Engineer: The target is a bacterial DUF977 family protein: MANKSREQKQACVQAIIELTREKGRLTVKEACAELRMCRDTAGRYFQAAVRTGKVIRYGRLGLFRDLRATIDFDLQRFSHRKNPQHNEGMGEG

The starting nanobody, numbered sequentially along its chain, is: EVQLVESGGGLVQPGGSLRLSCAASGRTISTFILAWYRQAPGKGRELVAGISSGGGTVYADSVKGRFTISRDNAKNTLYLQMNSLRPEDTAVYYCAALDLGLGAGGGGGGDGKTYWGQGTLVTVSS

Folding the sequences together gives this model.
């Protein structure tokens, strides 16, 4: 894919930031689908978005709007998985 | 890995105060996001307060102005000061340490590995 102009790149990075803020969390897969870009391009733009300080990246979990969105996501994961620290290995009874 | 042990729970009258502590061992937690959650009987676990590695904080609306989260990285410990306690605050309180890997550039290596304590019971009753 040919490189976009500097203005086009800035617009894509800003779109990633805005989408992350609207959703609370944005994955590379979502960015590819919604912004019609390949994974390598999304990865570079995620890095650029993080450099602005307006979003936070946690590896494969994607971009997060802020601390609250990160914590809410973490809690939602554990609520869906029914108490991550309960002694379920002893549930063989 | 990381072991978390909560303390400071107990029985207190409405309007009272308690200070919860969460001591971490195994690893330094200075780079972790730390949080207090609570779970009342028959309810799901909910966020009470969180604190970033840089000291930024968030609070559930129900505890704003009454609870204060803090961390002491030198002691590898997380705190929750709870003032003006209400019966609705009755719950088991859990500390959590989220190793999400905030590094330079924000691209951490961790995929949400989260460590939990066993909980400490807070009962607010007249």
């Amino acid at each position: 894919m040919a490189n976009k102009s500097r203005e086009q790149k800035q617009a894509c990075v800003q779109a990633i930031i805005e989408l992350t803020r609207e959703k609370g969390r944005l994955t590379v897969k979502e960015a590819c689908a919604e912004l019609r870009m390949c994974r390598d391009t999304a990865g570079r733009y995620f890095q650029a978005a993080v450099r602005t300080g307006k979003v936070i990246r946690y590896g494969r979990l994607g971009l997060f709007r802020d601390l609250r969105a990160t914590i809410d996501f973490d809690l939602q994961r554990f609520s869906h998985r029914k108490n991550p620290q309960h002694n379920e290995g002893m549930g063989e009874g | 890995e990381v072991q978390l042990v909560e303390s400071g729970g107990g029985l207190v009258q409405p309007g009272g105060s308690l200070r919860l502590s969460c001591a971490a061992s195994g690893r330094t937690i200075s780079t972790f996001i730390l949080a207090w959650y609570r779970q009342a009987p028959g309810k799901g676990r909910e966020l009470v307060a969180g604190i970033s590695s840089g000291g930024g904080t968030v609070y559930a609306d129900s505890v704003k102005g009454r609870f204060t989260i803090s961390r002491d990285n030198a002691k590898n410990t997380l705190y929750l000061q709870m003032n003006s306690l209400r019966p609705e605050d009755t719950a088991v309180y859990y500390c959590a340490a989220l190793d999400l890997g905030l590094g330079a550039g924000g691209g951490g290596g961790g995929d949400g590995k989260t460590y939990w304590g066993q909980g400490t019971l807070v009962t607010v009753s007249s």

Analyst: Every structure and binding outcome here is computed, and none is measured.

Engineer: How does the nanobody fare with p.Thr57Ile, p.Leu98Asp and p.Gly110Gln? In CDR2, Thr57 grazes target Leu67. In CDR3, Leu98 rests against target Asp74, while Gly110 has no lasting contact.

Analyst: The mutant ranks worse, and its placement is uncertain. Asp98 might repel the target's Asp74, though any of the mutations could contribute.

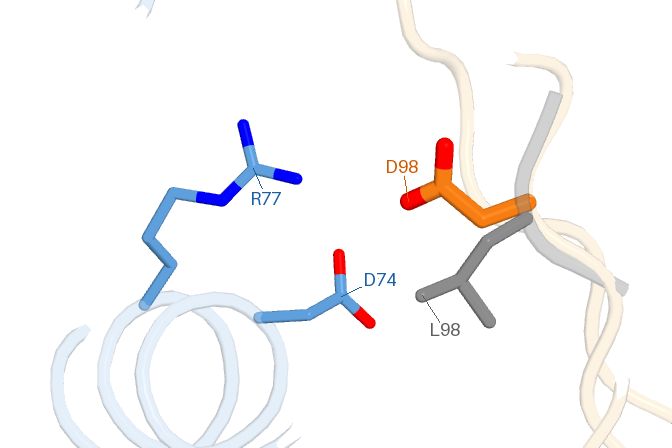
Mutation p.Leu98Asp is overlaid on the earlier pose, with the old side chain gray, the new one orange, and target Asp74 and Arg77 blue. Each close-up shows one of several predicted models, with close polar atoms joined by dashes; the description keeps to bonds found in a majority of the models.

Engineer: What about p.Gly50Pro and p.Gly112Asp? Gly50 in CDR2 brushes target Leu67 and Ile71, and Gly112 in CDR3 brushes target Arg77.

Analyst: They are predicted to diminish binding greatly. No reliable pose emerges; proline may distort the binder's strand beside that hydrophobic patch.

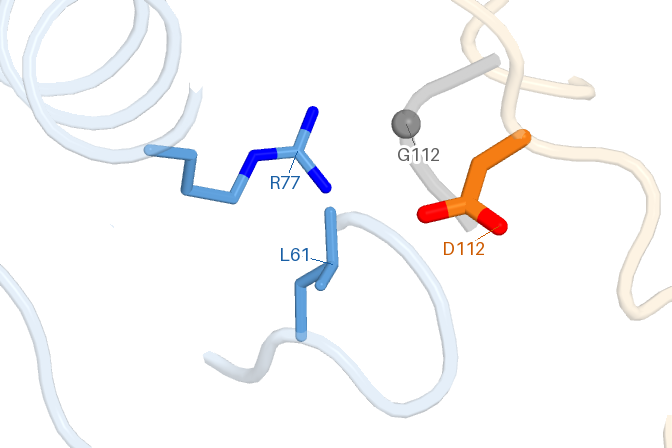
Mutation p.Gly112Asp is overlaid on the earlier pose beside target Leu61 and Arg77.

Engineer: And p.Val58Ile with p.Gly108Thr? Val58 in CDR2 sits against target Leu67 and Arg68, while Gly108 in CDR3 has no steady partner.

Analyst: This pair comes out behind. Without a dependable pose, crowding by the larger isoleucine is only a guess.

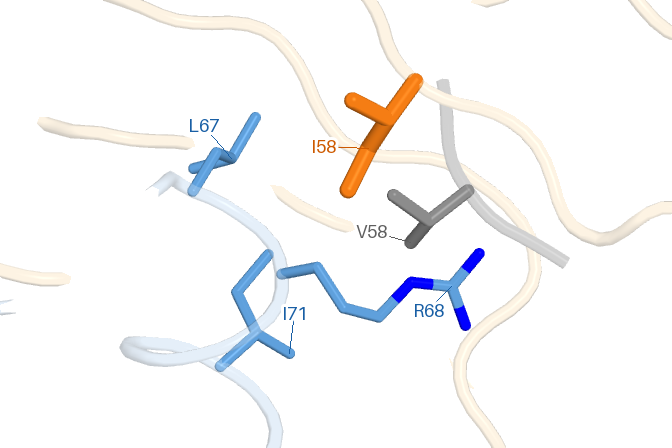
Mutation p.Val58Ile appears with target Leu67, Arg68 and Ile71.

Engineer: Take p.Leu98Tyr and p.Gly112Ala, replacing the leucine against target Asp74 and the glycine skimming target Arg77.

Analyst: The prediction is a destabilized complex. Its geometry is unresolved, but an aromatic ring may be too bulky at position 98.

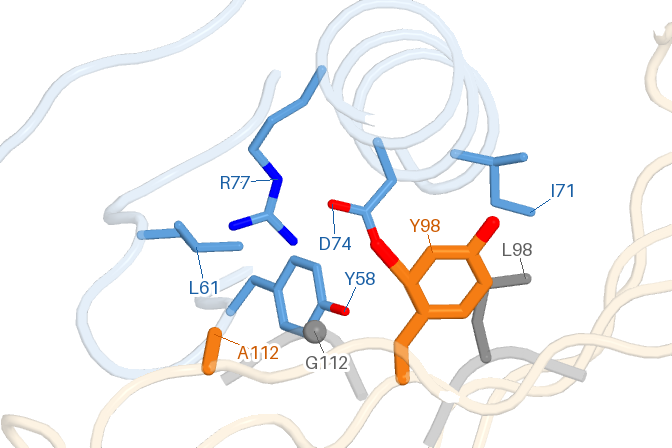
Mutations p.Leu98Tyr and p.Gly112Ala appear with target Tyr58, Asp74 and Arg77.

Engineer: What do p.Gly50Ile, p.Ile51Leu and p.Thr114Val do? Gly50 and Ile51 lightly touch target Leu67, and Gly50 also grazes target Ile71. Thr114 in CDR3 hydrogen-bonds to target Asp74 and leans on target Phe78.

Analyst: The mutant ranks far worse and cannot be placed confidently. Valine lacks the hydroxyl for that hydrogen bond, and position 50 may have little room for a side chain.

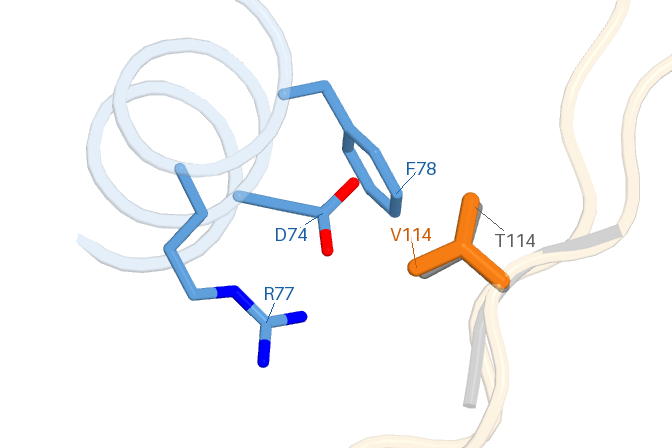
Mutation p.Thr114Val is overlaid on the earlier pose near target Asp74, Arg77 and Phe78.

Engineer: How about p.Gly106Leu and p.Gly110Lys in CDR3? Gly106 just reaches target Val50, and Gly110 has no regular partner.

Analyst: Binding is predicted to diminish. The pose is unclear; perhaps the loop needs glycine's flexibility, or lysine is unwelcome near the target's arginines.

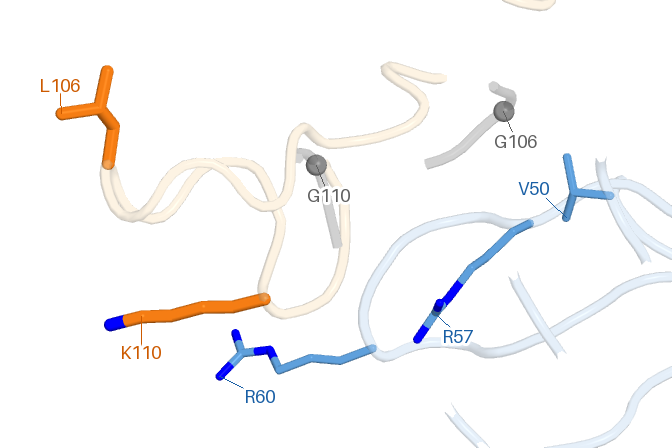
Mutations p.Gly106Leu and p.Gly110Lys are overlaid on the earlier pose with target Val50, Arg57 and Arg60.

Engineer: Consider p.Ile51Arg and p.Gly112Ile, where the old residues graze target Leu67 and Arg77, respectively.

Analyst: It ranks about level, so the starting design remains the running best. The pose shifts, Arg51 still grazes target Leu67, and Ile112 settles against target Leu61 and Arg77. Position 112 apparently has room for a hydrophobic side chain.

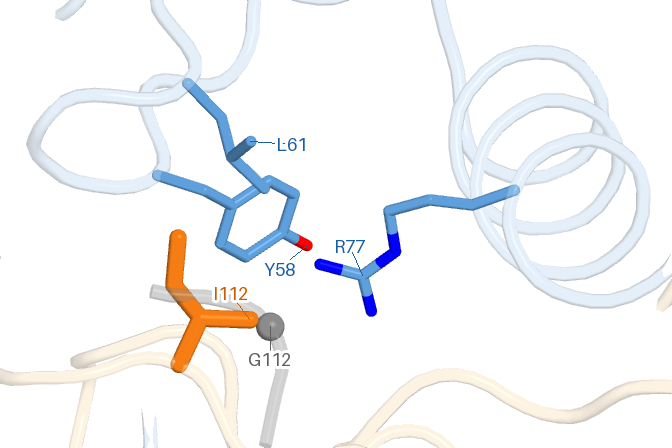
Mutation p.Gly112Ile appears with target Tyr58, Leu61 and Arg77.

Engineer: And p.Tyr59Lys alone? This CDR2 tyrosine has only glancing contact with target Arg68.

Analyst: That comes out behind, with no trustworthy pose. So faint a contact explains little, although the ring may support the nanobody's own structure.

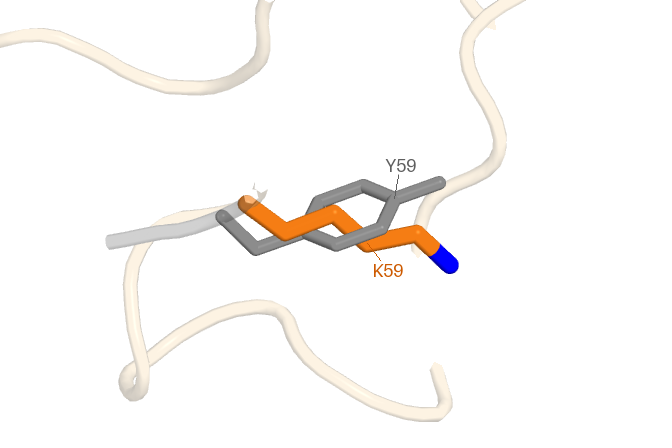
Mutation p.Tyr59Lys is shown with no target residue close enough to draw.

Engineer: What happens with p.Ile51Met, p.Leu98Lys and p.Thr114Val? Ile51 brushes target Leu67, Leu98 meets target Asp74, and Thr114 hydrogen-bonds to that aspartate while touching target Phe78.

Analyst: Together they are predicted to destabilize the complex. No pose is secure enough to show lysine pairing with the aspartate, and losing the threonine hydroxyl may again matter.

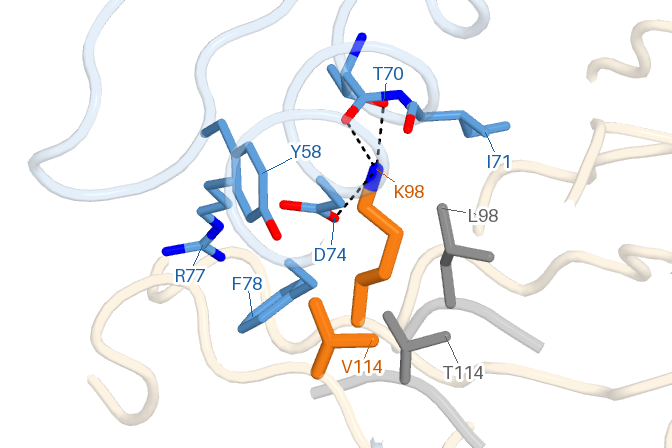
Mutations p.Leu98Lys and p.Thr114Val appear with target Tyr58, Asp74 and Phe78.

Engineer: What does p.Leu98Val do by itself, at the contact with target Asp74?

Analyst: It ranks worse. Placement is uncertain, but valine is also hydrophobic, so its shorter reach is a plausible cause.

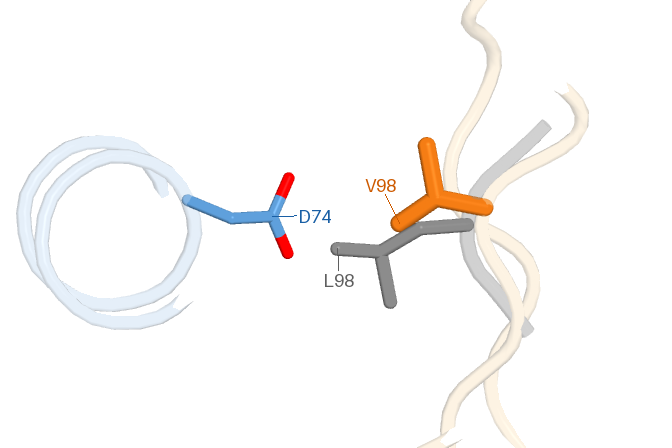
Mutation p.Leu98Val is overlaid on the earlier pose beside target Asp74.

Engineer: How about p.Asp111Gly? This CDR3 aspartate lies against target Arg60 and forms a salt bridge with it.

Analyst: It is predicted to boost binding and becomes the running best. Gly111 only skims target Gly59 and Arg60, and the pose shifts. Binder Leu100 gains a backbone-to-backbone hydrogen bond with target Gly59, and framework Tyr37 reaches target Ile71, while binder Leu102 leaves target Tyr58. Added flexibility may let the loop settle differently.

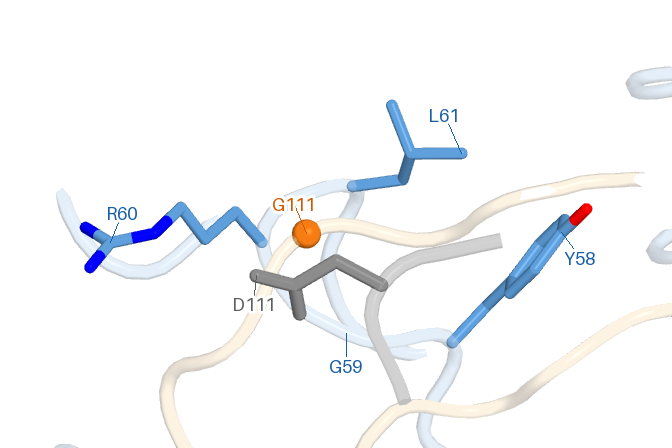
Mutation p.Asp111Gly appears with target Tyr58, Gly59, Arg60 and Leu61.

Engineer: And p.Leu98Val on this background, where Leu98 contacts target Tyr58 as well as Asp74?

Analyst: The mutant falls far behind and lacks a convincing pose. Valine again seems too short for the site.

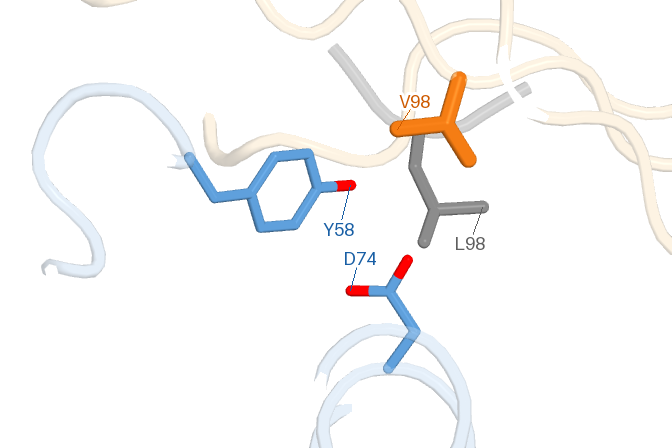
Mutation p.Leu98Val appears with target Tyr58 and Asp74.

Engineer: What about p.Gly109Lys and p.Gly110Ile? The backbone of Gly109 hydrogen-bonds to target Arg60, and Gly110 grazes target Gly59 and Arg60.

Analyst: They are predicted to diminish binding. Lys109 holds no steady contact, while Ile110 keeps the light ones. The lost hydrogen bond may be responsible, or repulsion between lysine and the target's arginine.

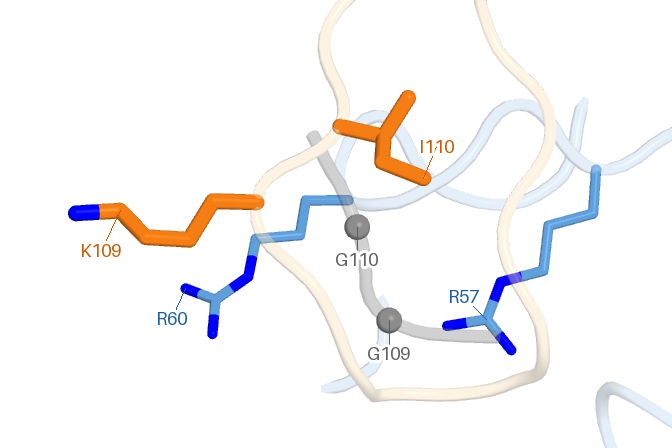
Mutations p.Gly109Lys and p.Gly110Ile appear with target Arg57 and Arg60.

Engineer: Take p.Phe32Asp in CDR1 with p.Gly107Arg and p.Gly108Ala in CDR3. None of the old residues consistently touches the target.

Analyst: This mutant ranks better, and all three mutations carry forward. The new residues make no lasting contact either, so contacts do not explain the gain.

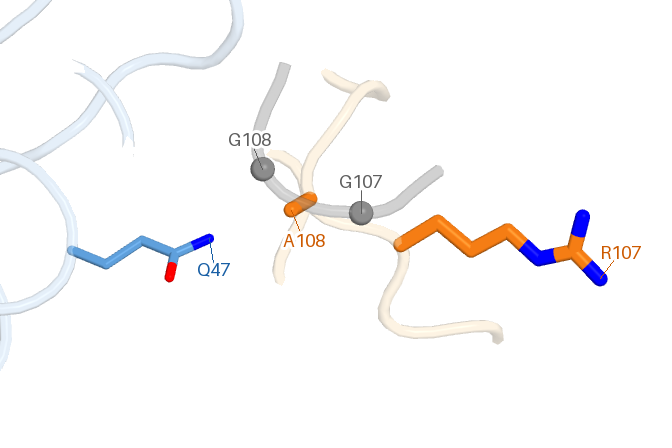
Mutations p.Gly107Arg and p.Gly108Ala appear with target Gln47.

Engineer: How do p.Leu98Ile and p.Gly111Asp fare? Leu98 now lies against target Tyr58, Ile71 and Asp74, and Gly111 brushes target Gly59.

Analyst: They come out ahead, giving a new running best. Ile98 keeps target Tyr58 and Asp74, and Asp111 restores the salt bridge to target Arg60. Binder Leu102 meets target Arg57, binder Ala108 meets target Gly59, and binder Gly110 hydrogen-bonds backbone to backbone with target Arg60. Binder Gly112 loses a backbone hydrogen bond to target Arg77. The aspartate's value may depend on the surrounding loop, but neither mutation is isolated here.

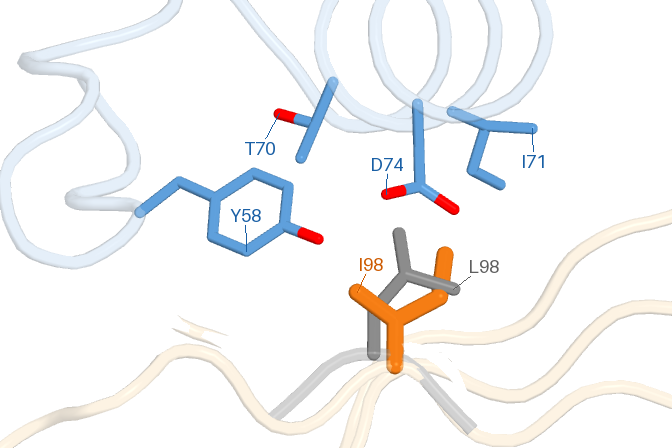
Mutation p.Leu98Ile appears with target Tyr58, Thr70, Ile71 and Asp74.

Engineer: And p.Gly109Ile with p.Gly112Pro? Gly109 now lacks a steady partner, and Gly112 skims target Tyr58 and Arg77.

Analyst: The pair is predicted to stabilize the complex and is kept. Ile109 finds no partner, but Pro112 nestles against target Tyr58, Gly59 and Leu61, with a backbone hydrogen bond to target Arg77. Target Arg57 gains contact with binder Ala108 and a hydrogen bond to binder Gly106's backbone, while binder Ile98 leaves target Tyr58. Proline may fill space and stiffen the loop, though Ile109 could contribute too.

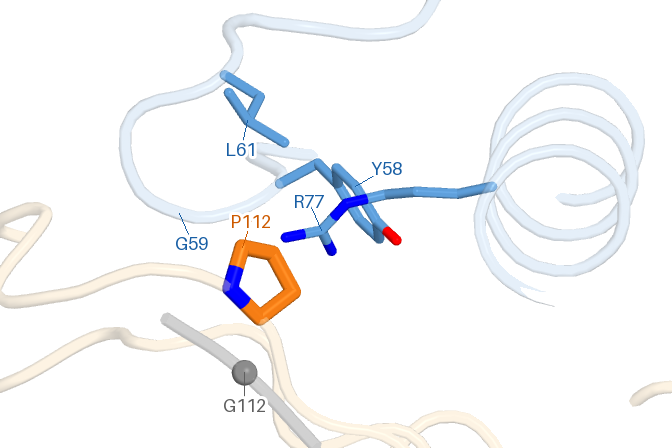
Mutation p.Gly112Pro appears with target Tyr58, Gly59, Leu61 and Arg77.

Engineer: Consider p.Leu102Lys and p.Ala108Asp. Both old residues rest on target Arg57, and Ala108 also meets target Gly59 and Arg60.

Analyst: Predicted binding diminishes sharply. In a shifted pose, Lys102 only grazes target Tyr58, and Asp108 only grazes target Gly59 and Arg60. Binder Gly106 and Pro112 lose their hydrogen bonds, and the proline leaves target Gly59. Charged groups probably disrupt this close fit, even an aspartate near arginines.

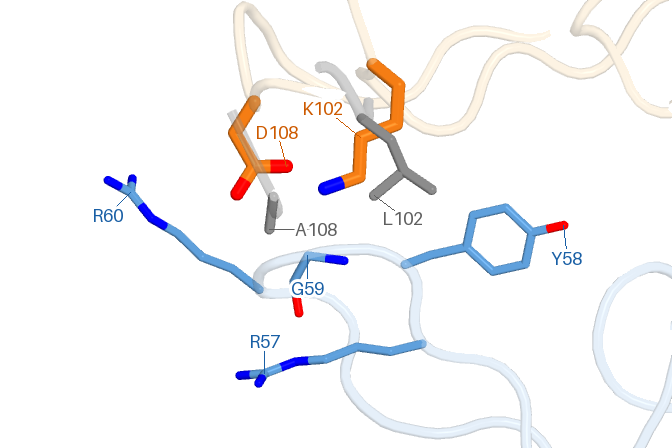
Mutations p.Leu102Lys and p.Ala108Asp appear with target Arg57, Tyr58, Gly59 and Arg60.

Engineer: What about p.Gly56Val, p.Ile98Ala and p.Gly106Asn? Gly56 in CDR2 brushes target Leu67, Ile98 contacts target Asp74, and Gly106's backbone hydrogen-bonds to target Arg57.

Analyst: That mutant ranks worse. Val56 still brushes target Leu67, Ala98 meets target Tyr58 instead of Asp74, and Asn106 keeps the hydrogen bond while reaching target Val50. However, binder Ala108 leaves target Arg57, and binder Pro112 loses target Gly59 and its bond to target Arg77. Shrinking residue 98 may leave the loop less supported.

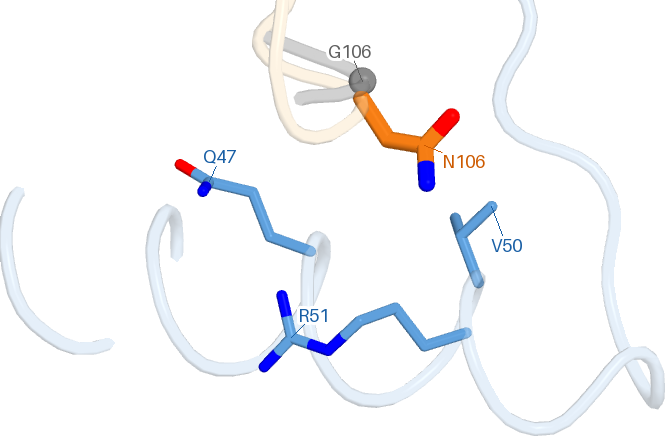
Mutation p.Gly106Asn appears with target Gln47, Val50 and Arg51.

Engineer: Which design is best overall?

Analyst: The one carrying p.Phe32Asp, p.Leu98Ile, p.Gly107Arg, p.Gly108Ala, p.Gly109Ile and p.Gly112Pro, with Asp111 restored. It ranks far better than the start and has a confidently predicted interface: EVQLVESGGGLVQPGGSLRLSCAASGRTISTDILAWYRQAPGKGRELVAGISSGGGTVYADSVKGRFTISRDNAKNTLYLQMNSLRPEDTAVYYCAAIDLGLGAGGRAIGDPKTYWGQGTLVTVSS

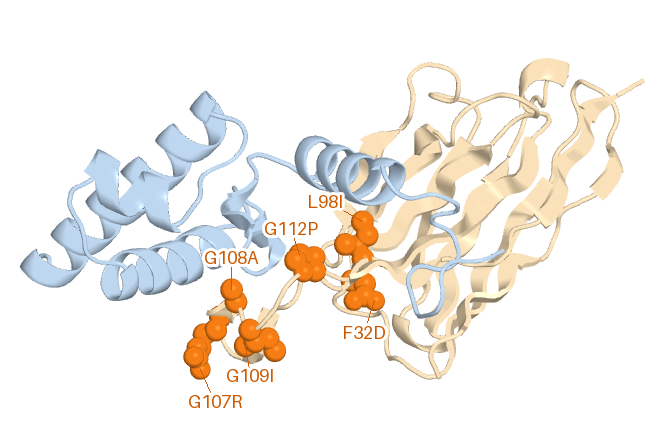
The final complex shows the target in pale blue and the binder in pale orange, with side chains that differ from the start as orange spheres.

Engineer: What does this target want from a binder?

Analyst: The predictions favor a largely hydrophobic face over the target's helical Leu67, Ile71 and Leu75, supplied by binder Ile33, Tyr37, Leu47, Val58 and Trp116. Beside target Asp74, they favor leucine or isoleucine at binder position 98 and a hydrogen-bonding threonine at 114.

Along the target's Arg57 to Leu61 stretch, they favor nonpolar CDR3 residues, namely Leu100, Leu102, Ala108 and Pro112, with backbone hydrogen bonds through binder Leu100, Gly106 and Gly110. The salt bridge from binder Asp111 appears to depend on context.

The clearest things to avoid in the binder are valine at 98 and lysine at 59. Replacing Gly50 or Thr114, or putting charges at 98, 102 or 108, also looks unfavorable, though that evidence comes only from combined mutations.